# Editing a nanobody against ribonuclease VapC

The target was ribonuclease VapC from Gemmatimonadota.

Target sequence: MILVDTSIVIEFARKPTMPVARVVLSRKPAVCGIVLAELYTGVRTDAERTDLEATLRLFGHVPIAEPVWELTGRVSGAMARRGTKIKFQDAAIAATAIHVGLPLWTRDSHFTWVHAEFPELVLFDESDT

Starting nanobody, numbered sequentially along its chain: QVQLVESGGGPVEAGGSLRLSCAASGRTSSIVVMAWFRQAPGKEREFLSVLNWSTGAASIADSVKGRFTMSRDPAKITVYLQMNGLKPEDTAVYYCAALSVTGPLGSDEPNFSLDWGQGTQVTVSS

Predicted structure:
């Protein structure tokens, strides 16, 4: 199973590139509640909601367990001390991936900075499919 | 389940064009993704194209990019593969596939079903 961020879901919904489609057809992608909230924040119309919900049916759900919130604070704080500001949402996504032991699949290069500080965050390499 | 019927294959000369069709029937409301594959004799099945059924957005494999395009007709619950500039190496059986998902939104384990058509033969002569 692979945890995905908002960037991967949007890429599939707008134009399912062959790398993304190959993984979606062969692996079990999943989202956490932060990613769901980000996606629904972007919805402007009922048609967009319908399309999003159809796309989201392909994704499993990973709950954000209570211990993840402490780890989110540790990730966010460590990145801030290094001068590499990241969004709270990204810290929560990274902490979720670490806690559940899933690789994170993303187009956002900020997660390479998180990986450098927290090697337990494994980034999914789509070339490995 | 979803039943898929491919059509539009056949013999064609190199440089020619074909349009493949794949009509879906049965539990079609569960379809989320439609795809085209092909398999030449003695080779593994090759992934050619994919379409997000809800949005109609599609992508094509690099090996056939610029020559093949995928589209849909939602009223007919049908996808197409337009194949231009055909080459002898395009000779294969072409398969349509549908990925269906059932169960509630937000399931921990979505219930996936991947259904395949019987295939349609494309033979490109030099």
């Amino acid at each position: 199973m692979i945890l995905v961020d908002t960037s991967i879901v949007i890429e599939f919904a707008r134009k399912p590139t062959m790398p993304v489609a190959r993984v979606v057809l062969s692996r079990k992608p999943a989202v956490c509640g932060i990613v769901l909230a980000e996606l629904y924040t972007g919805v402007r119309t009922d048609a967009e909601r319908t399309d999003l919900e159809a796309t989201l049916r392909l994704f499993g759900h990973v709950p954000i367990a209570e211990p993840v919130w402490e780890l989110t604070g540790r990730v966010s704080g460590a990145m801030a001390r290094r001068g590499t500001k990241i969004k709270f949402q990204d810290a929560a996504i990274a902490a979720t991936a670490i806690h559940v032991g899933l690789p994170l699949w993303t187009r956002d290069s900020h997660f390479t900075w998180v990986h450098a500080e927290f090697p337990e965050l494994v980034l999914f390499d789509e070339s490995d499919t | 389940q979803v039943q898929l019927v491919e059509s539009g294959g056949g013999p064609v000369e190199a440089g020619g064009s074909l349009r493949l069709s794949c009509a879906a029937s049965g539990r079609t409301s569960s379809i989320v993704v439609m795809a085209w594959f092909r398999q030449a004799p003695g080779k593994e099945r090759e992934f050619l194209s994919v379409l997000n059924w809800s949005t109609g957005a599609a992508s094509i494999a690099d090996s056939v990019k610029g020559r093949f395009t995928m589209s849909r007709d939602p009223a007919k619950i049908t996808v197409y593969l337009q194949m231009n500039g055909l080459k002898p190496e395009d000779t294969a059986v072409y398969y349509c596939a549908a990925l269906s998902v059932t169960g509630p939104l937000g399931s921990d384990e979505p219930n996936f079903s991947l259904d395949w058509g019987q295939g349609t033969q494309v033979t490109v002569s030099s």

All structures and outcomes described here were computational predictions of the binding interface, not measurements.

## Ser30 to Arg

Ser30, in the binder's CDR1, had no stable contact with the target. Here is what Arg did to this binder: it lowered predicted affinity.

Arg30 found no lasting partner either, and binder Leu105 lost its packing against target Glu53. The contacts offered no clear explanation. The starting design remained the incumbent, the best design so far.

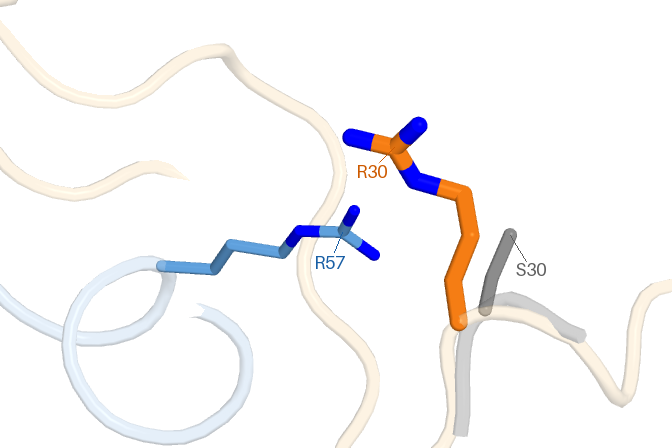
Ser30 to Arg beside target Arg57, with the old side chain gray, the new one orange and target residues blue. Only one of the repeated predictions is pictured each time, with dashes for its possible hydrogen bonds; the text goes by what most predictions agree on, which may be fewer bonds.

## Glu109 to Met

Binder Glu109, in CDR3, also lacked a steady partner. When Met was introduced, the modelled complex was about as tight as before. Met109 only grazed target Met1 and Lys28, probably burying too little surface to matter, and was not kept.

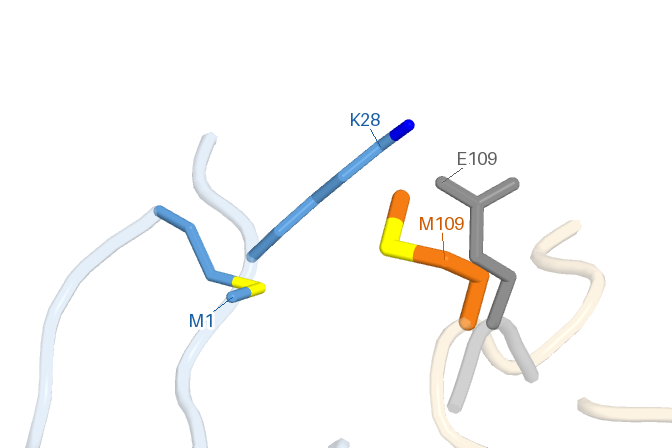
Glu109 to Met, with target Met1 and Lys28.

## Ser30 to Lys

This mutant returned to the binder's unengaged Ser30. Predicted affinity for the Lys variant went down.

Although binder Val32 gained packing against target Arg57, Lys30 put a positive charge near that same arginine. Repulsion was a plausible cause, and might also have accounted for the earlier Arg result. The incumbent stood.

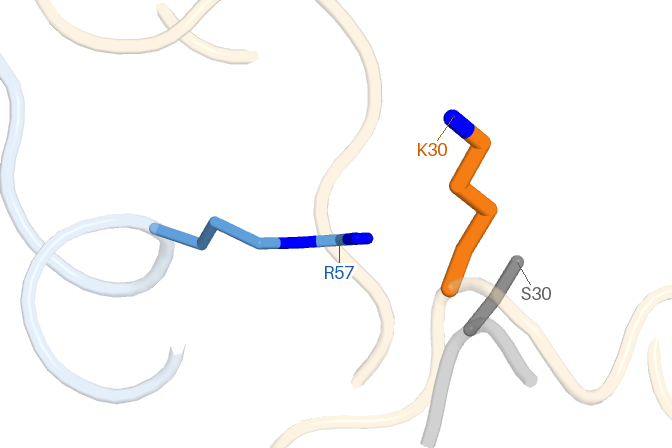
Ser30 to Lys, with target Arg57.

## Ser59 to Ile

Binder Ser59, in CDR2, hydrogen-bonded to the backbone of target Pro16 and lay against Thr17 and Met18. After the edit to Ile, the binder was predicted to bind far more loosely.

Ile59 could not be placed reliably, so its contacts were unknown. Ile lacks serine's hydroxyl, and its branched bulk may have fitted poorly so near the target backbone. Ser59 stayed.

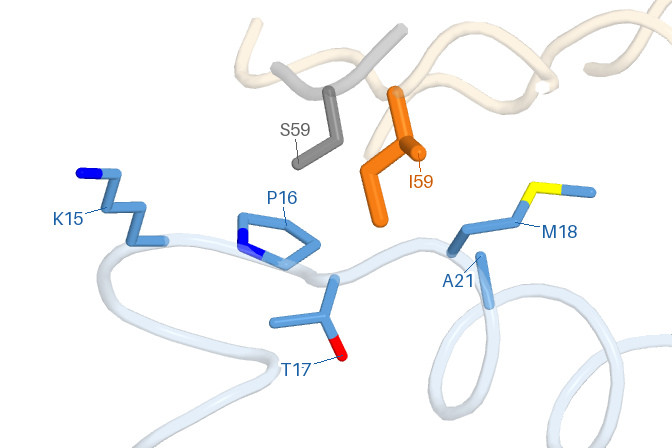
Ser59 to Ile, with target Pro16, Thr17 and Met18.

## Leu105 to Phe and Asp108 to Met

In the binder's CDR3, Leu105 rested against target Glu53, Leu56 and Arg57, while Asp108 only brushed target Gly60 and His61. Together, the edits raised predicted affinity.

Phe105 packed against target Glu53, Leu56 and His61, and Met108 reached target Pro63, although binder Asn52 lost its hydrogen bond to target Thr55. Broader nonpolar packing probably helped, but neither edit could be credited alone. Both entered the incumbent.

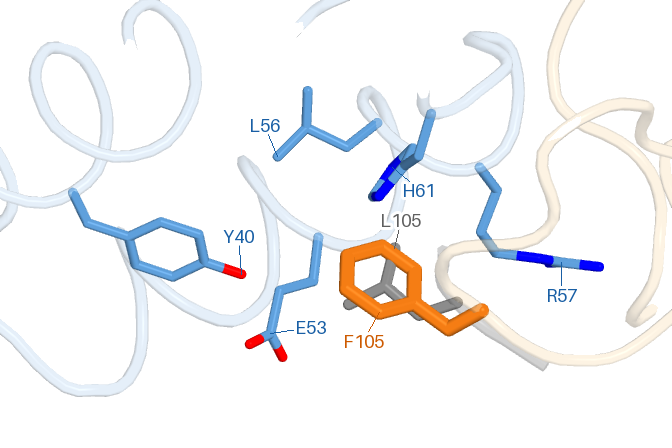
Leu105 to Phe, with target Glu53, Leu56, Arg57 and His61.

## Ser30 to Ala

In the new incumbent, binder Ser30 lightly touched target Arg57. With Ala in its place, the predicted strength of the complex was essentially no different. Ala30 made no persistent contact, suggesting that the hydroxyl had contributed little. The edit was dropped.

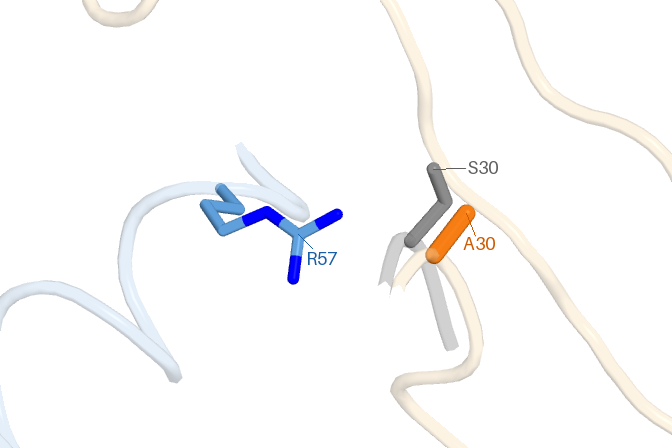
Ser30 to Ala, with target Arg57.

## Phe105 to Tyr

Binder Phe105 lay against target Glu53, Leu56 and His61. Predicted affinity for the Tyr mutant stayed about the same.

Tyr105 hydrogen-bonded to target Tyr40 and kept Glu53 and His61, but no longer packed against Leu56. Binder Met108 also lost target Pro63. The new bond may simply have offset the lost packing, and Phe105 stayed.

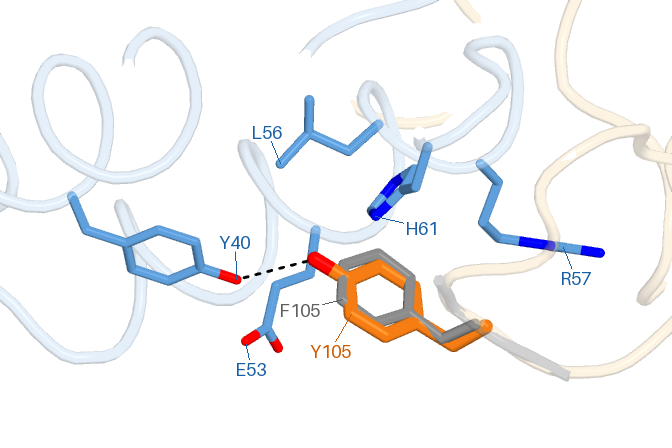
Phe105 to Tyr, with target Tyr40, Glu53, Leu56 and His61.

## Asn52 to Gln and Ser107 to Asp

Binder Asn52, in CDR2, skimmed target Phe12, Ala13, Pro16 and Thr55. Binder Ser107, in CDR3, shared a backbone-to-backbone hydrogen bond with target His61. After both edits, the binder was expected to bind much as before.

Gln52 packed against target Pro16 and hydrogen-bonded to Thr55, while binder Val101 lost its backbone bond to target Arg57, perhaps an even trade. Asp107 kept the bond to target His61, which did not involve its side chain. Neither edit was kept.

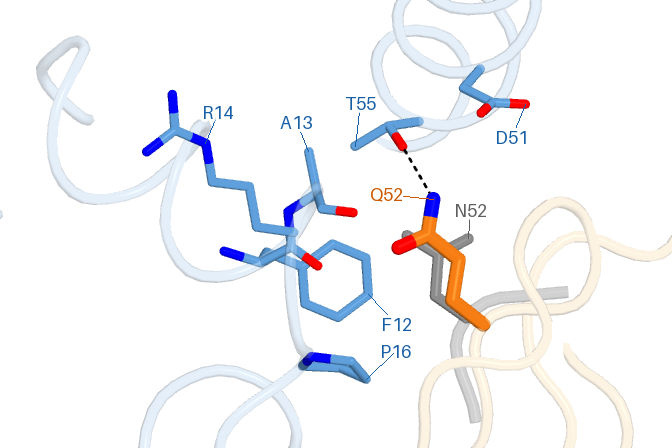
Asn52 to Gln, with target Phe12, Ala13, Pro16 and Thr55.

## Ser29 to Trp

The backbone of binder Ser29, in CDR1, hydrogen-bonded to target Arg57. Trp left predicted affinity roughly unchanged. The bond gave way to a glancing contact with that arginine, suggesting that little depended on it. The incumbent stood.

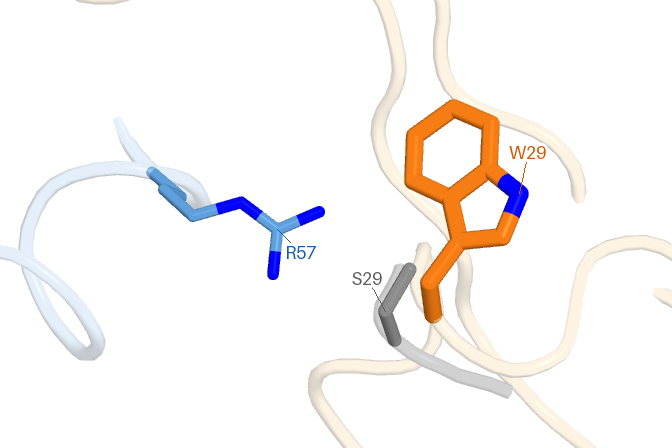
Ser29 to Trp, with target Arg57.

## Phe112 to Trp

Binder Phe112, in CDR3, sat against target Lys28 and Leu58. When Trp was introduced, the modelled complex was tighter.

Trp112 kept those contacts, added target Pro29 and hydrogen-bonded to the backbone of target Leu58. The indole probably suited this site because it offers a broader ring and an NH donor that Phe lacks. The edit was carried forward.

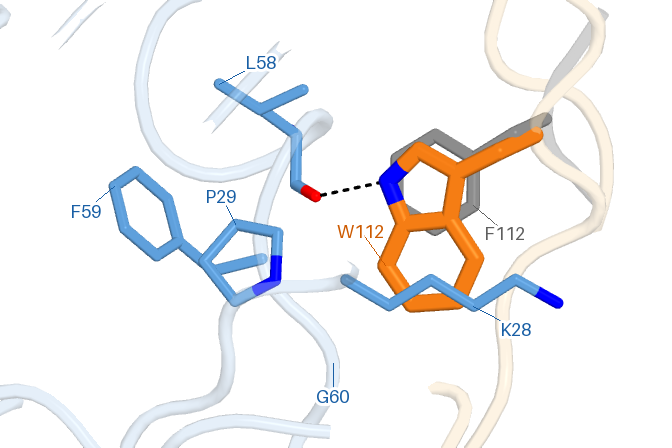
Phe112 to Trp, with target Lys28, Pro29 and Leu58.

## Asn52 to Arg

In this incumbent, binder Asn52 packed against target Pro16. Predicted affinity for the Arg mutant went up.

Arg52 lay along target Phe12, Ala13 and Pro16, hydrogen-bonded to Thr55 and the Ala13 backbone, and formed a salt bridge with Asp51. Binder Trp112 also gained packing against target Gly60. A long side chain ending in a positive charge apparently matched this nonpolar patch and its neighboring acid. Arg52 joined the incumbent.

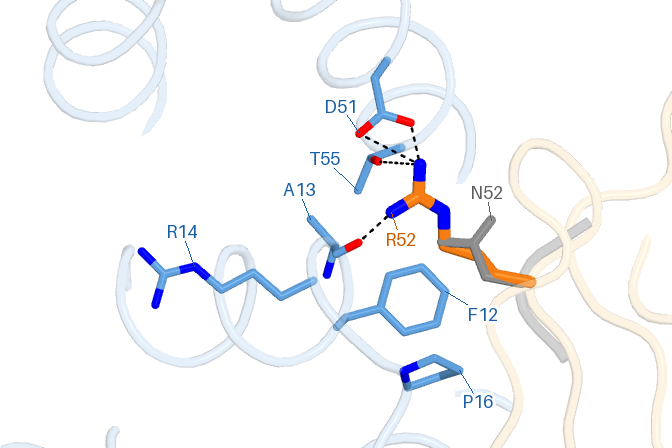
Asn52 to Arg, with target Phe12, Ala13, Pro16, Asp51 and Thr55.

## Val33 to Ala and Arg52 to Leu

Binder Val33, in CDR1, leaned on target Phe12, while binder Arg52 held the network just described. After both edits, the binder was predicted to bind more loosely.

Ala33 lost steady contact. Leu52 still packed against target Phe12, Ala13 and Pro16 but made no polar bonds. Elsewhere, binder Val32 and Pro110 gained target Leu58 and Phe59 respectively, and binder Trp112 lost target Gly60. Either edit could have caused the decline, and both were discarded.

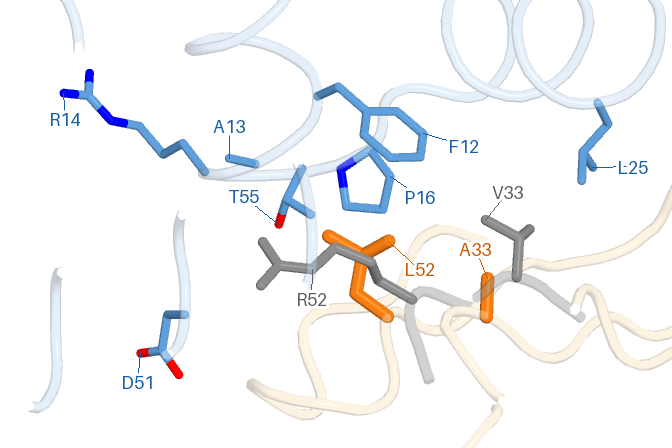
Arg52 to Leu and Val33 to Ala, with target Phe12, Ala13, Pro16, Asp51 and Thr55.

## Arg52 to Lys

Binder Arg52 linked target Phe12, Ala13 and Pro16 with Asp51 and Thr55. Lys kept predicted affinity about unchanged.

Lys52 preserved the salt bridge and hydrogen bonds and packed against target Ala13, Pro16 and Thr55. Binder Ser54 gained a hydrogen bond to target Asp51. Reach and positive charge thus seemed to matter more than arginine's particular shape. Arg52 stayed.

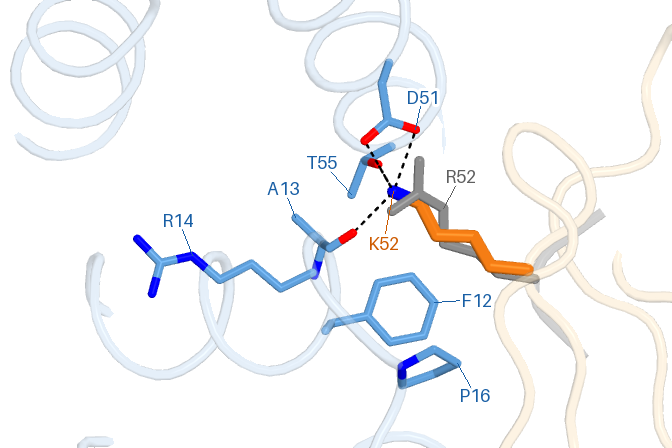
Arg52 to Lys, with target Ala13, Pro16, Asp51 and Thr55.

## Ser30 to Asn and Ser59 to Arg

Binder Ser30 grazed target Arg57, and binder Ser59 bonded to the target's Pro16 backbone while touching Thr17 and Met18. With both edits introduced, the modelled complex was weaker.

Asn30 hydrogen-bonded to target Arg57. Arg59 kept serine's contacts but also pressed against the like-charged target Lys15. Binder Val50 lost target Pro16, while binder Val32 gained target Phe12. Repulsion or crowding at position 59 was plausible, though the pairing left the cause open. Neither edit was kept.

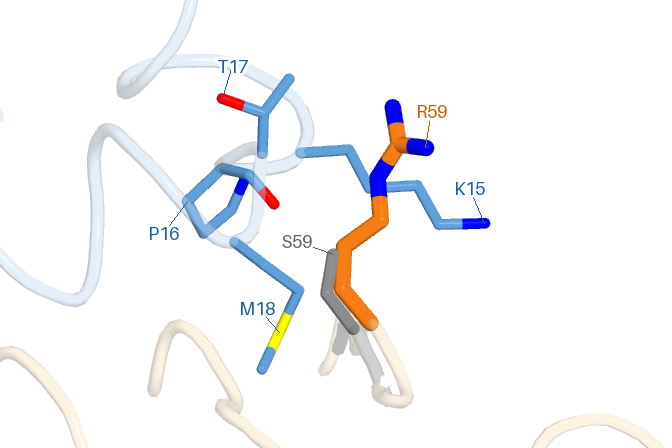
Ser59 to Arg, with target Lys15, Pro16, Thr17 and Met18.

## Met108 to Trp

Binder Met108 rested on target Pro63. Predicted affinity for the Trp mutant stayed about the same. Trp108 spread across target Val62, Pro63 and Val100, and the contacts did not explain why this brought no gain. Met108 stayed.

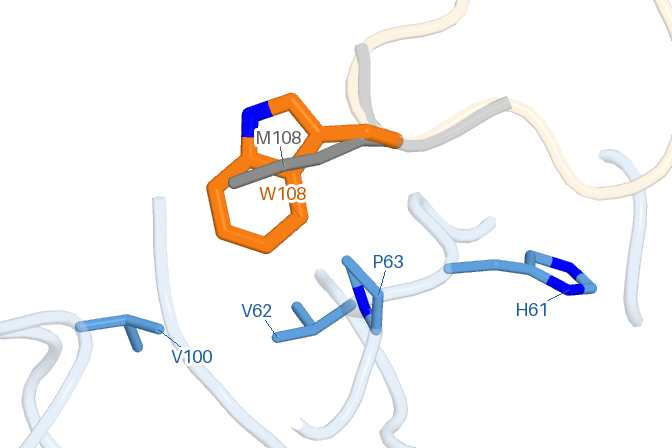
Met108 to Trp, with target Val62, Pro63 and Val100.

## Ala57 to Gly and Leu99 to Met

Binder Ala57, in CDR2, brushed target Arg14 and Pro16, and binder Leu99, in CDR3, packed against target Leu25. After both edits, the binder was expected to bind more loosely.

Gly57 skimmed target Arg14, Lys15 and Pro16, and Met99 met target Val24, Leu25 and Leu58. Binder Val32, Arg52 and Ser54 gained contacts, but binder Phe37 lost target Leu25, Trp112 lost target Lys28, and Val101 lost its backbone bond to target Arg57. Glycine's flexibility or repacking around methionine may have unsettled the interface. Both edits were dropped.

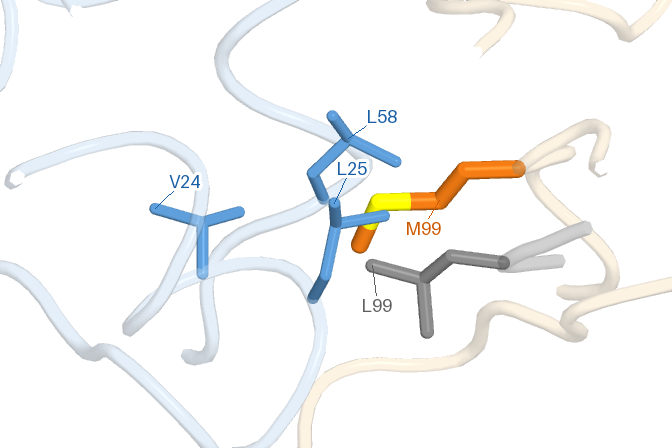
Leu99 to Met, with target Val24, Leu25 and Leu58.

## The final design and what this target wants

The best design carried Asn52 to Arg, Leu105 to Phe, Asp108 to Met and Phe112 to Trp. Its predicted binding was far better than the starting nanobody's, and its interface was modelled with confidence.

Final sequence: QVQLVESGGGPVEAGGSLRLSCAASGRTSSIVVMAWFRQAPGKEREFLSVLRWSTGAASIADSVKGRFTMSRDPAKITVYLQMNGLKPEDTAVYYCAALSVTGPFGSMEPNWSLDWGQGTQVTVSS

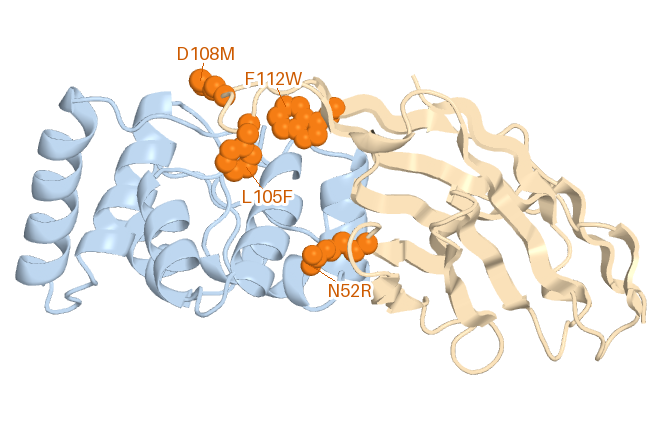
The whole final complex, with the target pale blue, the binder pale orange and side chains that differ from the start as orange spheres.

The predictions favored a long, positive side chain, Arg or Lys, at binder position 52 to reach target Asp51, and Trp at binder 112 to pack and bond to the target's Leu58 backbone. They also favored an aromatic ring at binder 105 together with a nonpolar residue at 108, near target His61 and Pro63. Tyr105 and Trp108 each did about as well as the residues kept.

Unchanged binder residues carried the rest. Val33, Phe37, Phe47, Val50 and Leu99 covered the largely nonpolar target surface around Phe12, Pro16, Ala21 and Leu25. Binder Val101 and Ser107 supplied backbone hydrogen bonds, and Pro110 met target Gly60.

The predictions favored keeping the small, polar Ser at binder 59, avoiding Ile there, and avoiding positive charge at binder 30, near target Arg57. They also disfavored the binder pairs Ala33 with Leu52, Asn30 with Arg59, and Gly57 with Met99, without showing which member of each was responsible.